We began with a 65-residue minibinder that laid two helices against a largely helical face of its target, a carboxymuconolactone decarboxylase-like domain-containing protein from Pseudomonadota. The structures and binding changes that follow were all predicted by computation, and none was measured.

The starting design: MSEEEMIEKLEKIREKFEKRASKLTDKFLDDDDDDDDDDIEEEFVRQLEKAHREFRKKVLKVLLS

The target: MTEYCWGAVWGMRRSIGRPADAEVAMLAALNRMHEWELHFRGAIVNGVSRDELKAILNQIAIYCGVPVSVECHRIAKRVFAELDGK

Predicted starting complex, target first:
């Protein structure tokens, strides 16, 4: 049994209410980083708030391994900076 | 230990871990100094690894009790 299997089980029981949020969380648990960024950006376009996206990042930090968590947090910070014109 | 007591203890352990992880996410995203990005990432990794180790240790203690 691996850490990401354990974390995925716990995360699914506490999943957030939108399908896009669940998809972003599951892609991180599956270590699909190119697809993760695409869906993260898609979630923003579909109206997922930054507070909801931070909650998703928190769930990733809790239930995914540290390498996956760092990559997702790095991508999210870059995307948020782009949106702020930085 | 009863199943109910075990579940309650595990929930408290997870809540504390969630609060810690939330602080780490906020700190990482709120850093606006580009010159220190590597230092911020290294600290995030260190603190998150520590939080995961402490979480697993506490969970194991409950499961073995």
């Amino acid at each position: 049994m691996t850490e990401y299997c354990w974390g995925a089980v716990w995360g699914m029981r506490r999943s957030i209410g939108r399908p896009a949020d669940a998809e972003v969380a599951m892609l991180a648990a599956l270590n699909r980083m190119h697809e993760w960024e695409l869906h993260f950006r898609g979630a923003i376009v579909n109206g997922v708030s930054r507070d909801e996206l931070k909650a998703i990042l928190n769930q990733i930090a809790i239930y995914c391994g540290v390498p996956v968590s760092v990559e997702c947090h790095r991508i999210a910070k870059r995307v948020f900076a782009e949106l702020d014109g930085k | 230990m009863s199943e109910e007591e075990m579940i309650e203890k595990l929930e408290k352990i997870r809540e504390k871990f969630e609060k810690r992880a939330s602080k780490l996410t906020d700190k990482f995203l709120d850093d606006d100094d580009d010159d220190d990005d590597d230092d911020i990432e290294e600290e995030f990794v260190r603190q998150l690894e520590k939080a995961h180790r402490e979480f697993r240790k506490k969970v194991l203690k409950v499961l073995l009790s």

On the binder's first helix, Phe17, Glu18 and Ala21 gathered around target Ile62, while Phe28 and Leu29 covered a patch around target Lys77. On the second, Phe44 rested on target Val70 and His73, and Leu48 on target Ala61 and Val66. This design was our first template, meaning the best so far, on which each variant was built.

Predicted binding affinity following F44N and E49M turned out far lower. Binder Phe44 had covered target Val70 and His73, and Glu49 had touched target Val66. The variant could not be placed reliably, but trading a broad ring for a small polar amide was a plausible cost.

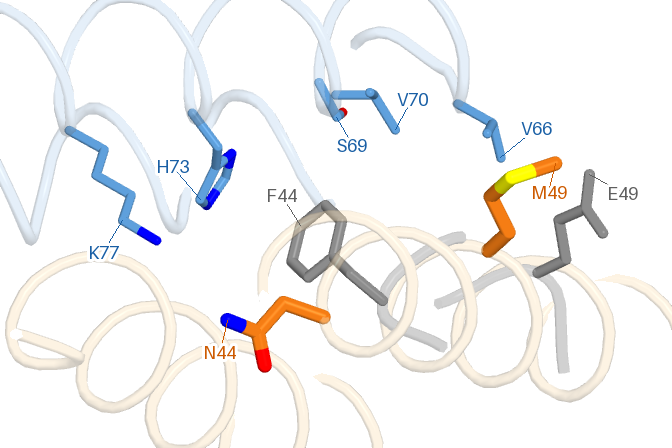
F44N and E49M near target Val66, Val70 and His73, with old side chains gray, new ones orange and target residues blue. Here and below, any dashes link polar atoms that lie close in one sampled model; the description keeps to bonds found in a majority of the models.

If F17A and F28L went ahead, the template was expected to remain the better binder. The two rings had lain against target Ile62 and against His73, Arg74 and Lys77, respectively. No dependable structure emerged, so lost packing at either site was only an inference.

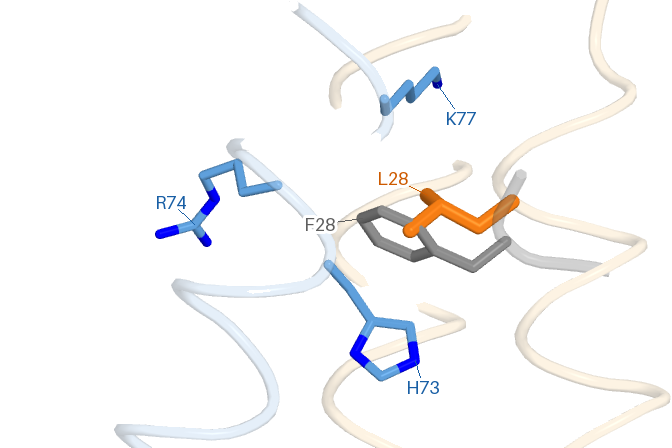
F28L beside target His73, Arg74 and Lys77.

Engineered into the template, A21L and F28L roughly preserved predicted binding. Binder Leu21 reached target Ala61 as well as Ile62, while Leu28 kept target His73 and Lys77 but lost Arg74. That cast suspicion on F17A in the previous variant, unless Leu21 was compensating here.

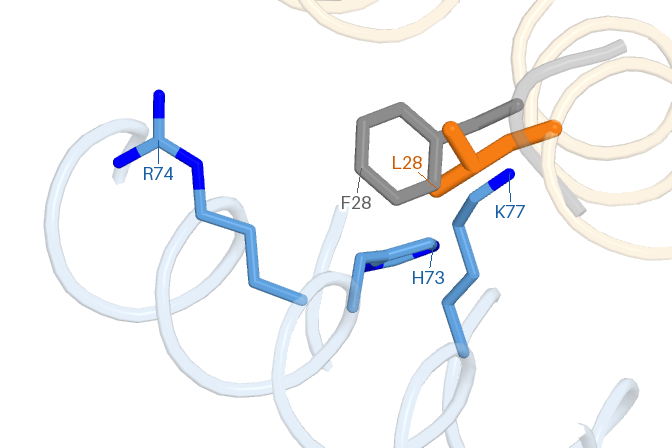
F28L with target His73, Arg74 and Lys77.

Next, E18S, A21P, L48I and F55A: modelled binding deteriorated versus the template. Serine gave up Glu18's salt bridge to target Arg14, and Ile48 only grazed target Ala61 and Val66, where leucine had packed. Pro21 still met target Ile62, but proline lacks a backbone hydrogen-bond donor and may have strained the helix. Binder position 55 had no lasting contact either way.

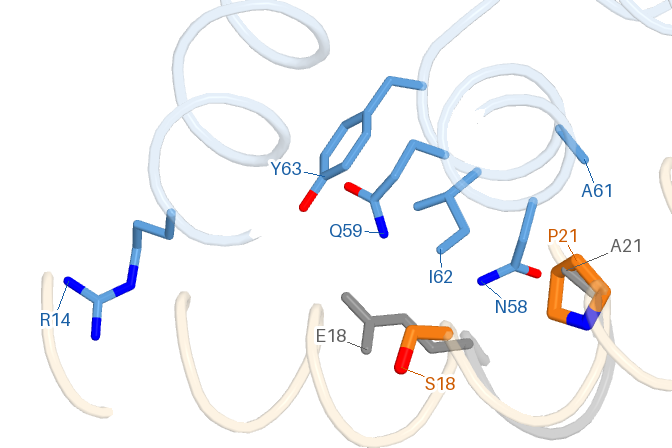
E18S and A21P near target Arg14, Asn58 and Ile62.

Computed affinity following F17L, E18L, E41L and V59F turned out essentially unchanged. Binder Leu17 kept target Ile62, Leu18 lay against target Asn58 and Ile62, and Phe59 stayed off the interface. Salt bridges to target Arg14 and Arg74 disappeared, while one formed between binder Asp26 and target Lys54, so gains may have balanced losses.

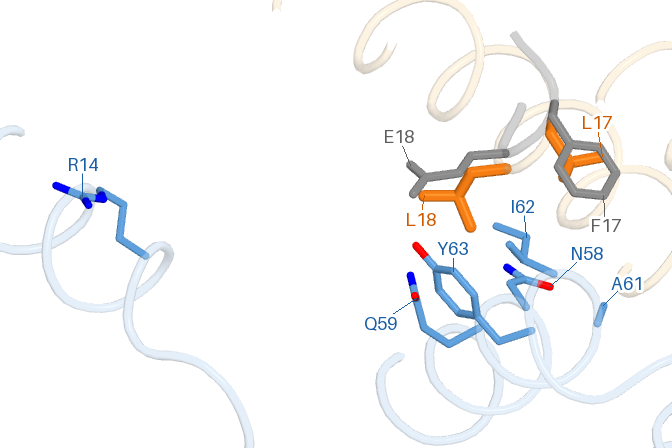
E18L and F17L near target Arg14, Asn58 and Ile62.

Had F44W and E49Q gone ahead, the template would have been the better binder, by prediction. The original residues had met target Val70, His73 and Val66, and their replacements' contacts were uncertain. Tryptophan is aromatic too, but may have been too bulky for Phe44's place.

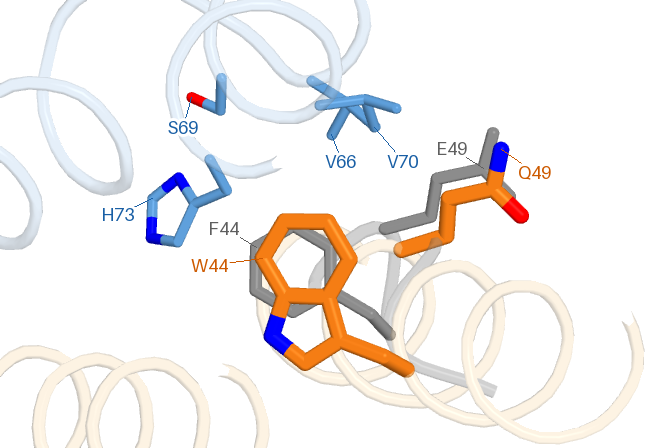
F44W and E49Q near target Val66, Val70 and His73.

Built into the template, A21F, D26Q, E41L and F44A greatly loosened predicted binding, and no trustworthy complex emerged. Alanine removed the ring that had covered target Val70 and His73, while Phe21 may have crowded target Ile62. The salt bridge from binder Glu41 was also ruled out, whereas Asp26 had only brushed target Lys54.

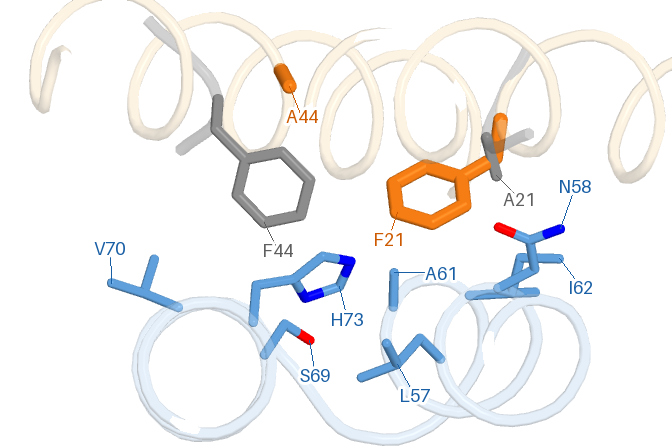
A21F and F44A among target Ile62, Val70 and His73.

Then R14L, D26E, F28V and E41G: computed binding deteriorated sharply, with the binder's placement unclear. Binder Arg14 had hydrogen-bonded to target Tyr63, and Phe28 and Glu41 had both engaged target Arg74. Valine and glycine offer less reach and favor helices less, so both packing and fold may have suffered.

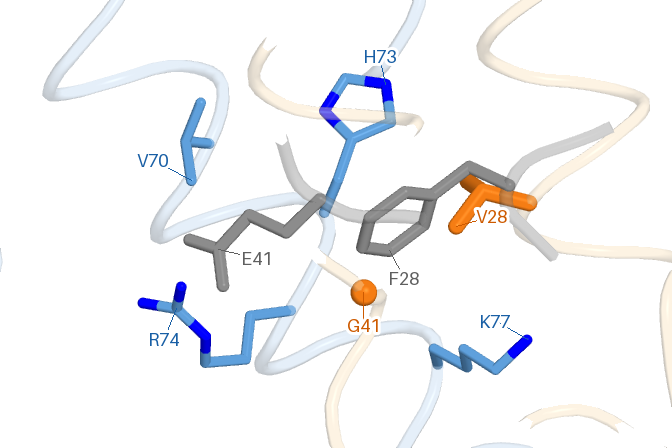
F28V and E41G near target Val70, His73, Arg74 and Lys77.

Modelled affinity following R14Y, E18D, L29V and F44L turned out much lower. Binder Leu29 had nestled among target Lys54, Leu57, Lys77 and Phe80, and valine may have been too short for that patch. Binder Glu18 and Phe44 shrank too, and without a credible structure the causes could not be separated.

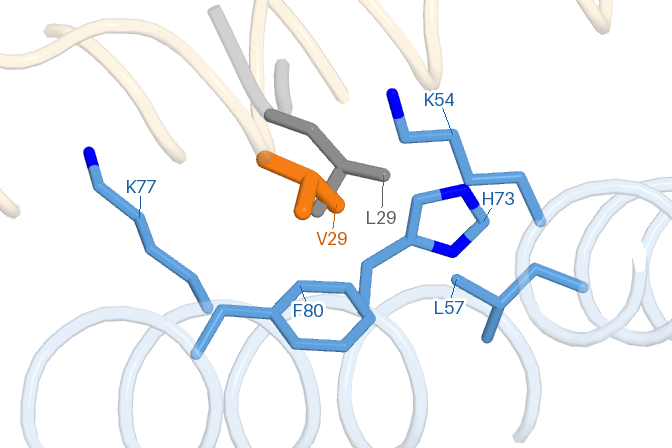
L29V among target Lys54, Leu57, Lys77 and Phe80.

With F28Y and V45A, the template was predicted to be far outperformed. Like phenylalanine, Tyr28 lay against target His73, Arg74 and Lys77, keeping a backbone hydrogen bond with Lys77, and Ala45 still met target Val70. Elsewhere, binder Phe17 gained target Ala61, Glu18 hydrogen-bonded to target Gln59, and Ala21 shifted from target Ile62 to Asn58, which lost its bond to binder Ser22. The binder may have settled differently, since the mutated sites' own contacts did not explain the gain. This variant became the template.

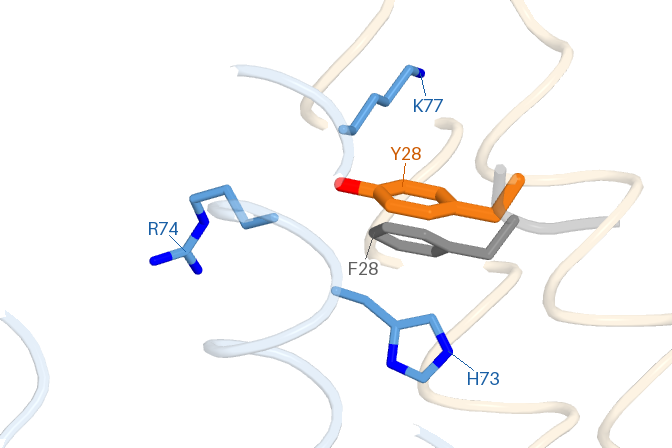
F28Y beside target His73, Arg74 and Lys77.

Engineered into this new template, E41D and L48Y left predicted binding about the same. Where leucine had touched target Val66, Tyr48 hydrogen-bonded to target Asn58 and Ser69 and pressed against Ala61 and His73. The shorter Asp41, however, lost target Val70 and the salt bridge to Arg74. The effects may have cancelled, and the pair was not kept.

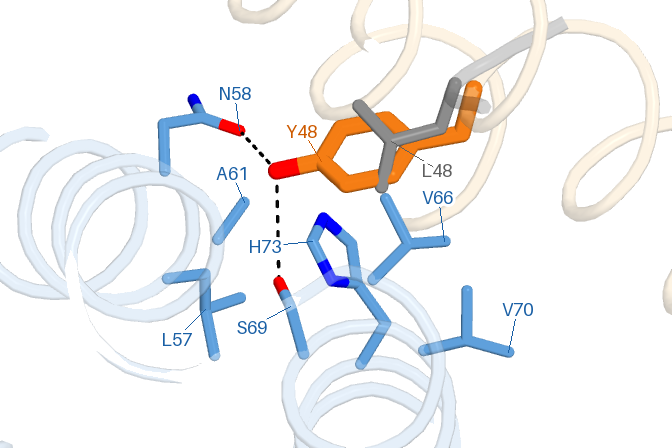
L48Y among target Asn58, Ala61, Ser69 and His73.

On to M6L and F44H: modelled binding deteriorated greatly versus the template. Binder position 6 had no stable contact before or after, which pointed toward His44. It kept target His73 but lost Val70, and the contacts recently gained by the first helix vanished. A smaller, more polar ring apparently supported that arrangement poorly.

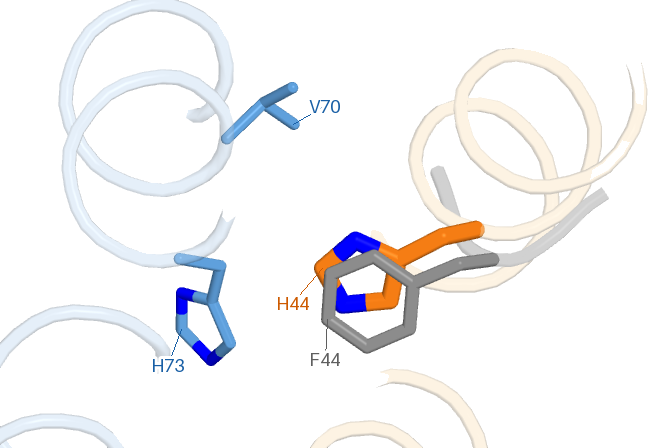
F44H beside target Val70 and His73.

Predicted affinity following I7V and E11A turned out about the same. Neither binder position engaged the target steadily, before or after, which probably explained the tolerance. Binder Arg14 picked up packing against target Tyr63, but the template stayed.

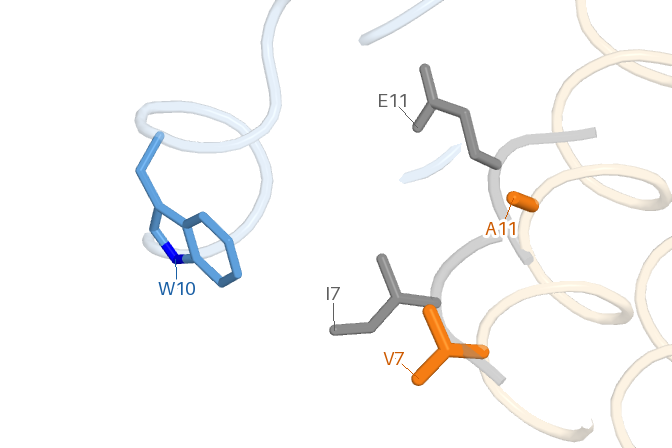
I7V and E11A with target Trp10.

If A21R, E49P, H52R and L63I went ahead, the template was expected to be by far the better binder. Binder His52 had hydrogen-bonded to the backbone of target Ala61, and Ala21 had sat against target Asn58. The new arrangement was unresolved, but long arginines may have fitted neither place, and proline could have distorted the second helix.

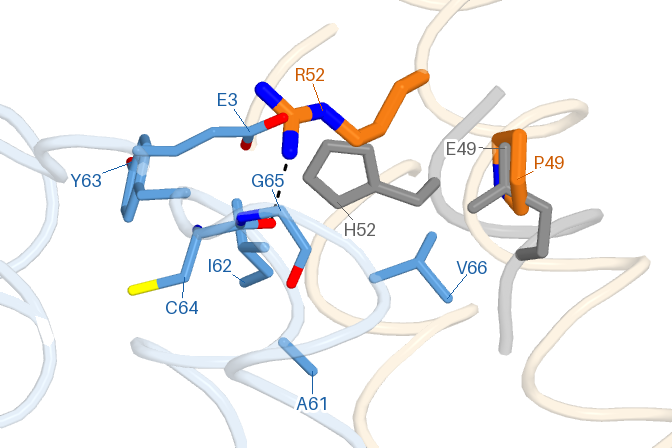
H52R and E49P near target Ala61, Ile62 and Val66.

Introduced into the template, L10F, F17Y, A45L and E49Q greatly loosened computed binding. Tyr17 kept target Ile62 but lost Ala61, perhaps because a hydroxyl suited that nonpolar spot poorly. Leu45 still met target Val70, Gln49 leaned more on target Val66, and Phe10 had no regular partner. These modest shifts did not explain so large a drop.

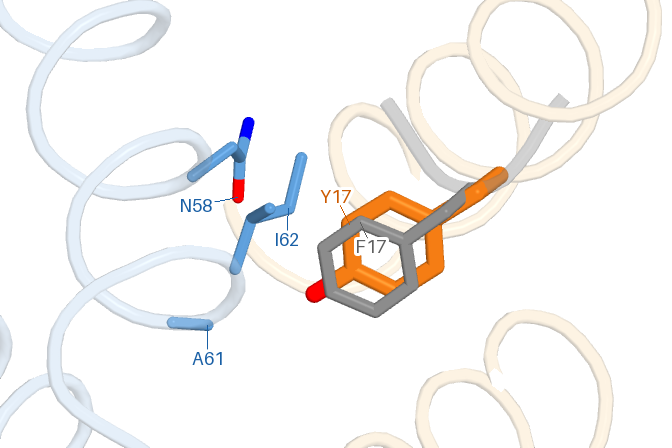
F17Y beside target Asn58, Ala61 and Ile62.

Then A21K, Y28Q, D37Q and L48M: predicted binding fell far below the template's, with no convincing placement. Glutamine removed the ring lying along target His73, Arg74 and Lys77, and lysine put a long, charged chain where alanine had met target Asn58. Either could have hurt, though neither was tested alone.

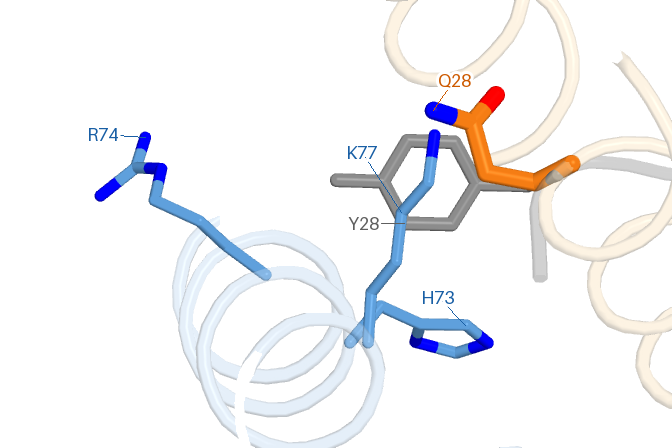
Y28Q near target His73, Arg74 and Lys77, with the variant laid onto the template's pose.

Predicted affinity following E18L, L29F, L48Y and L60M turned out higher. Leu18 exchanged a hydrogen bond to target Gln59 for packing on Asn58 and Gln59, keeping Ile62. Phe29 added target Leu57 and Ala76, apparently filling its patch better. Tyr48 again hydrogen-bonded to target Asn58 and Ser69, this time with binder Glu41 retained, and Met60 stayed off the interface. Some packing on target Val70 and Arg74 was lost, and no single mutation could take the credit. All were carried forward.

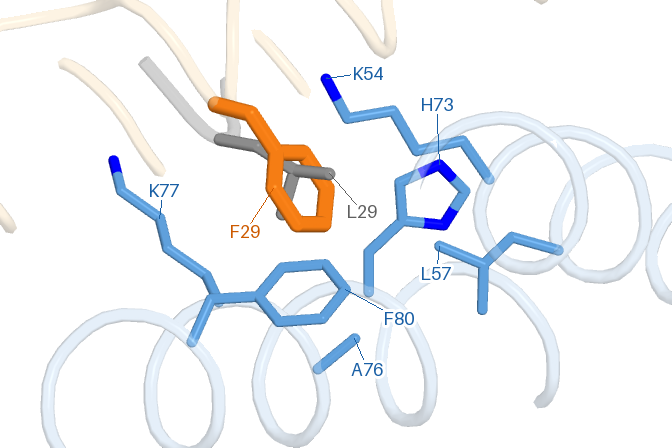
L29F among target Lys54, Leu57, Ala76, Lys77 and Phe80.

That variant was the best overall. It carried E18L, F28Y, L29F, V45A, L48Y and L60M, had a confidently modelled interface, and was predicted to bind far better than the start.

The final design: MSEEEMIEKLEKIREKFLKRASKLTDKYFDDDDDDDDDDIEEEFARQYEKAHREFRKKVMKVLLS

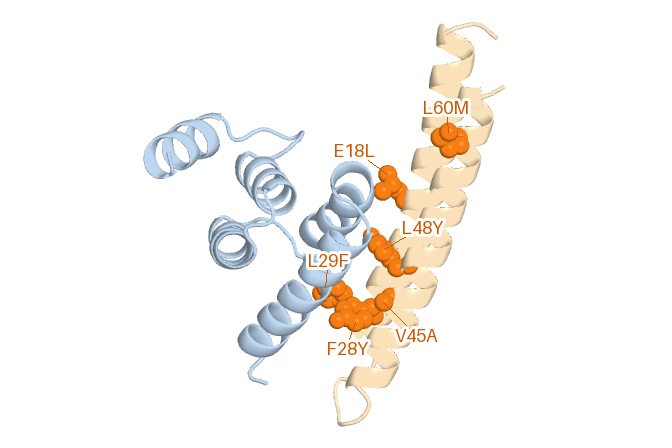
The final complex, with the target pale blue, the binder pale orange and side chains that differ from the start as orange spheres.

So what did this target want? Around target Ala61 and Ile62, the predictions favored nonpolar packing from binder Phe17 and Leu18, with Ala21 close by, although leucine was tolerated at 17 and 21. Along target His73, Lys77 and Phe80, they favored the broad rings of binder Tyr28 and Phe29. On the second helix they favored Phe44 against target His73, a small Ala45, and Tyr48, which combined packing with hydrogen bonds. Polar links completed the site: binder Thr25 to target Asn58 and His73, Asp26 to target Lys54, Glu41 to target Arg74, and His52 to the backbone of target Ala61.

The warnings were less certain, because mutations always came in groups. Most consistently, every variant that replaced binder Phe44 was predicted to bind worse. The predictions also disfavored variants with proline within a helix, very bulky or charged residues at binder position 21, alanine or tyrosine at 17, valine or glutamine at 28, or valine at 29.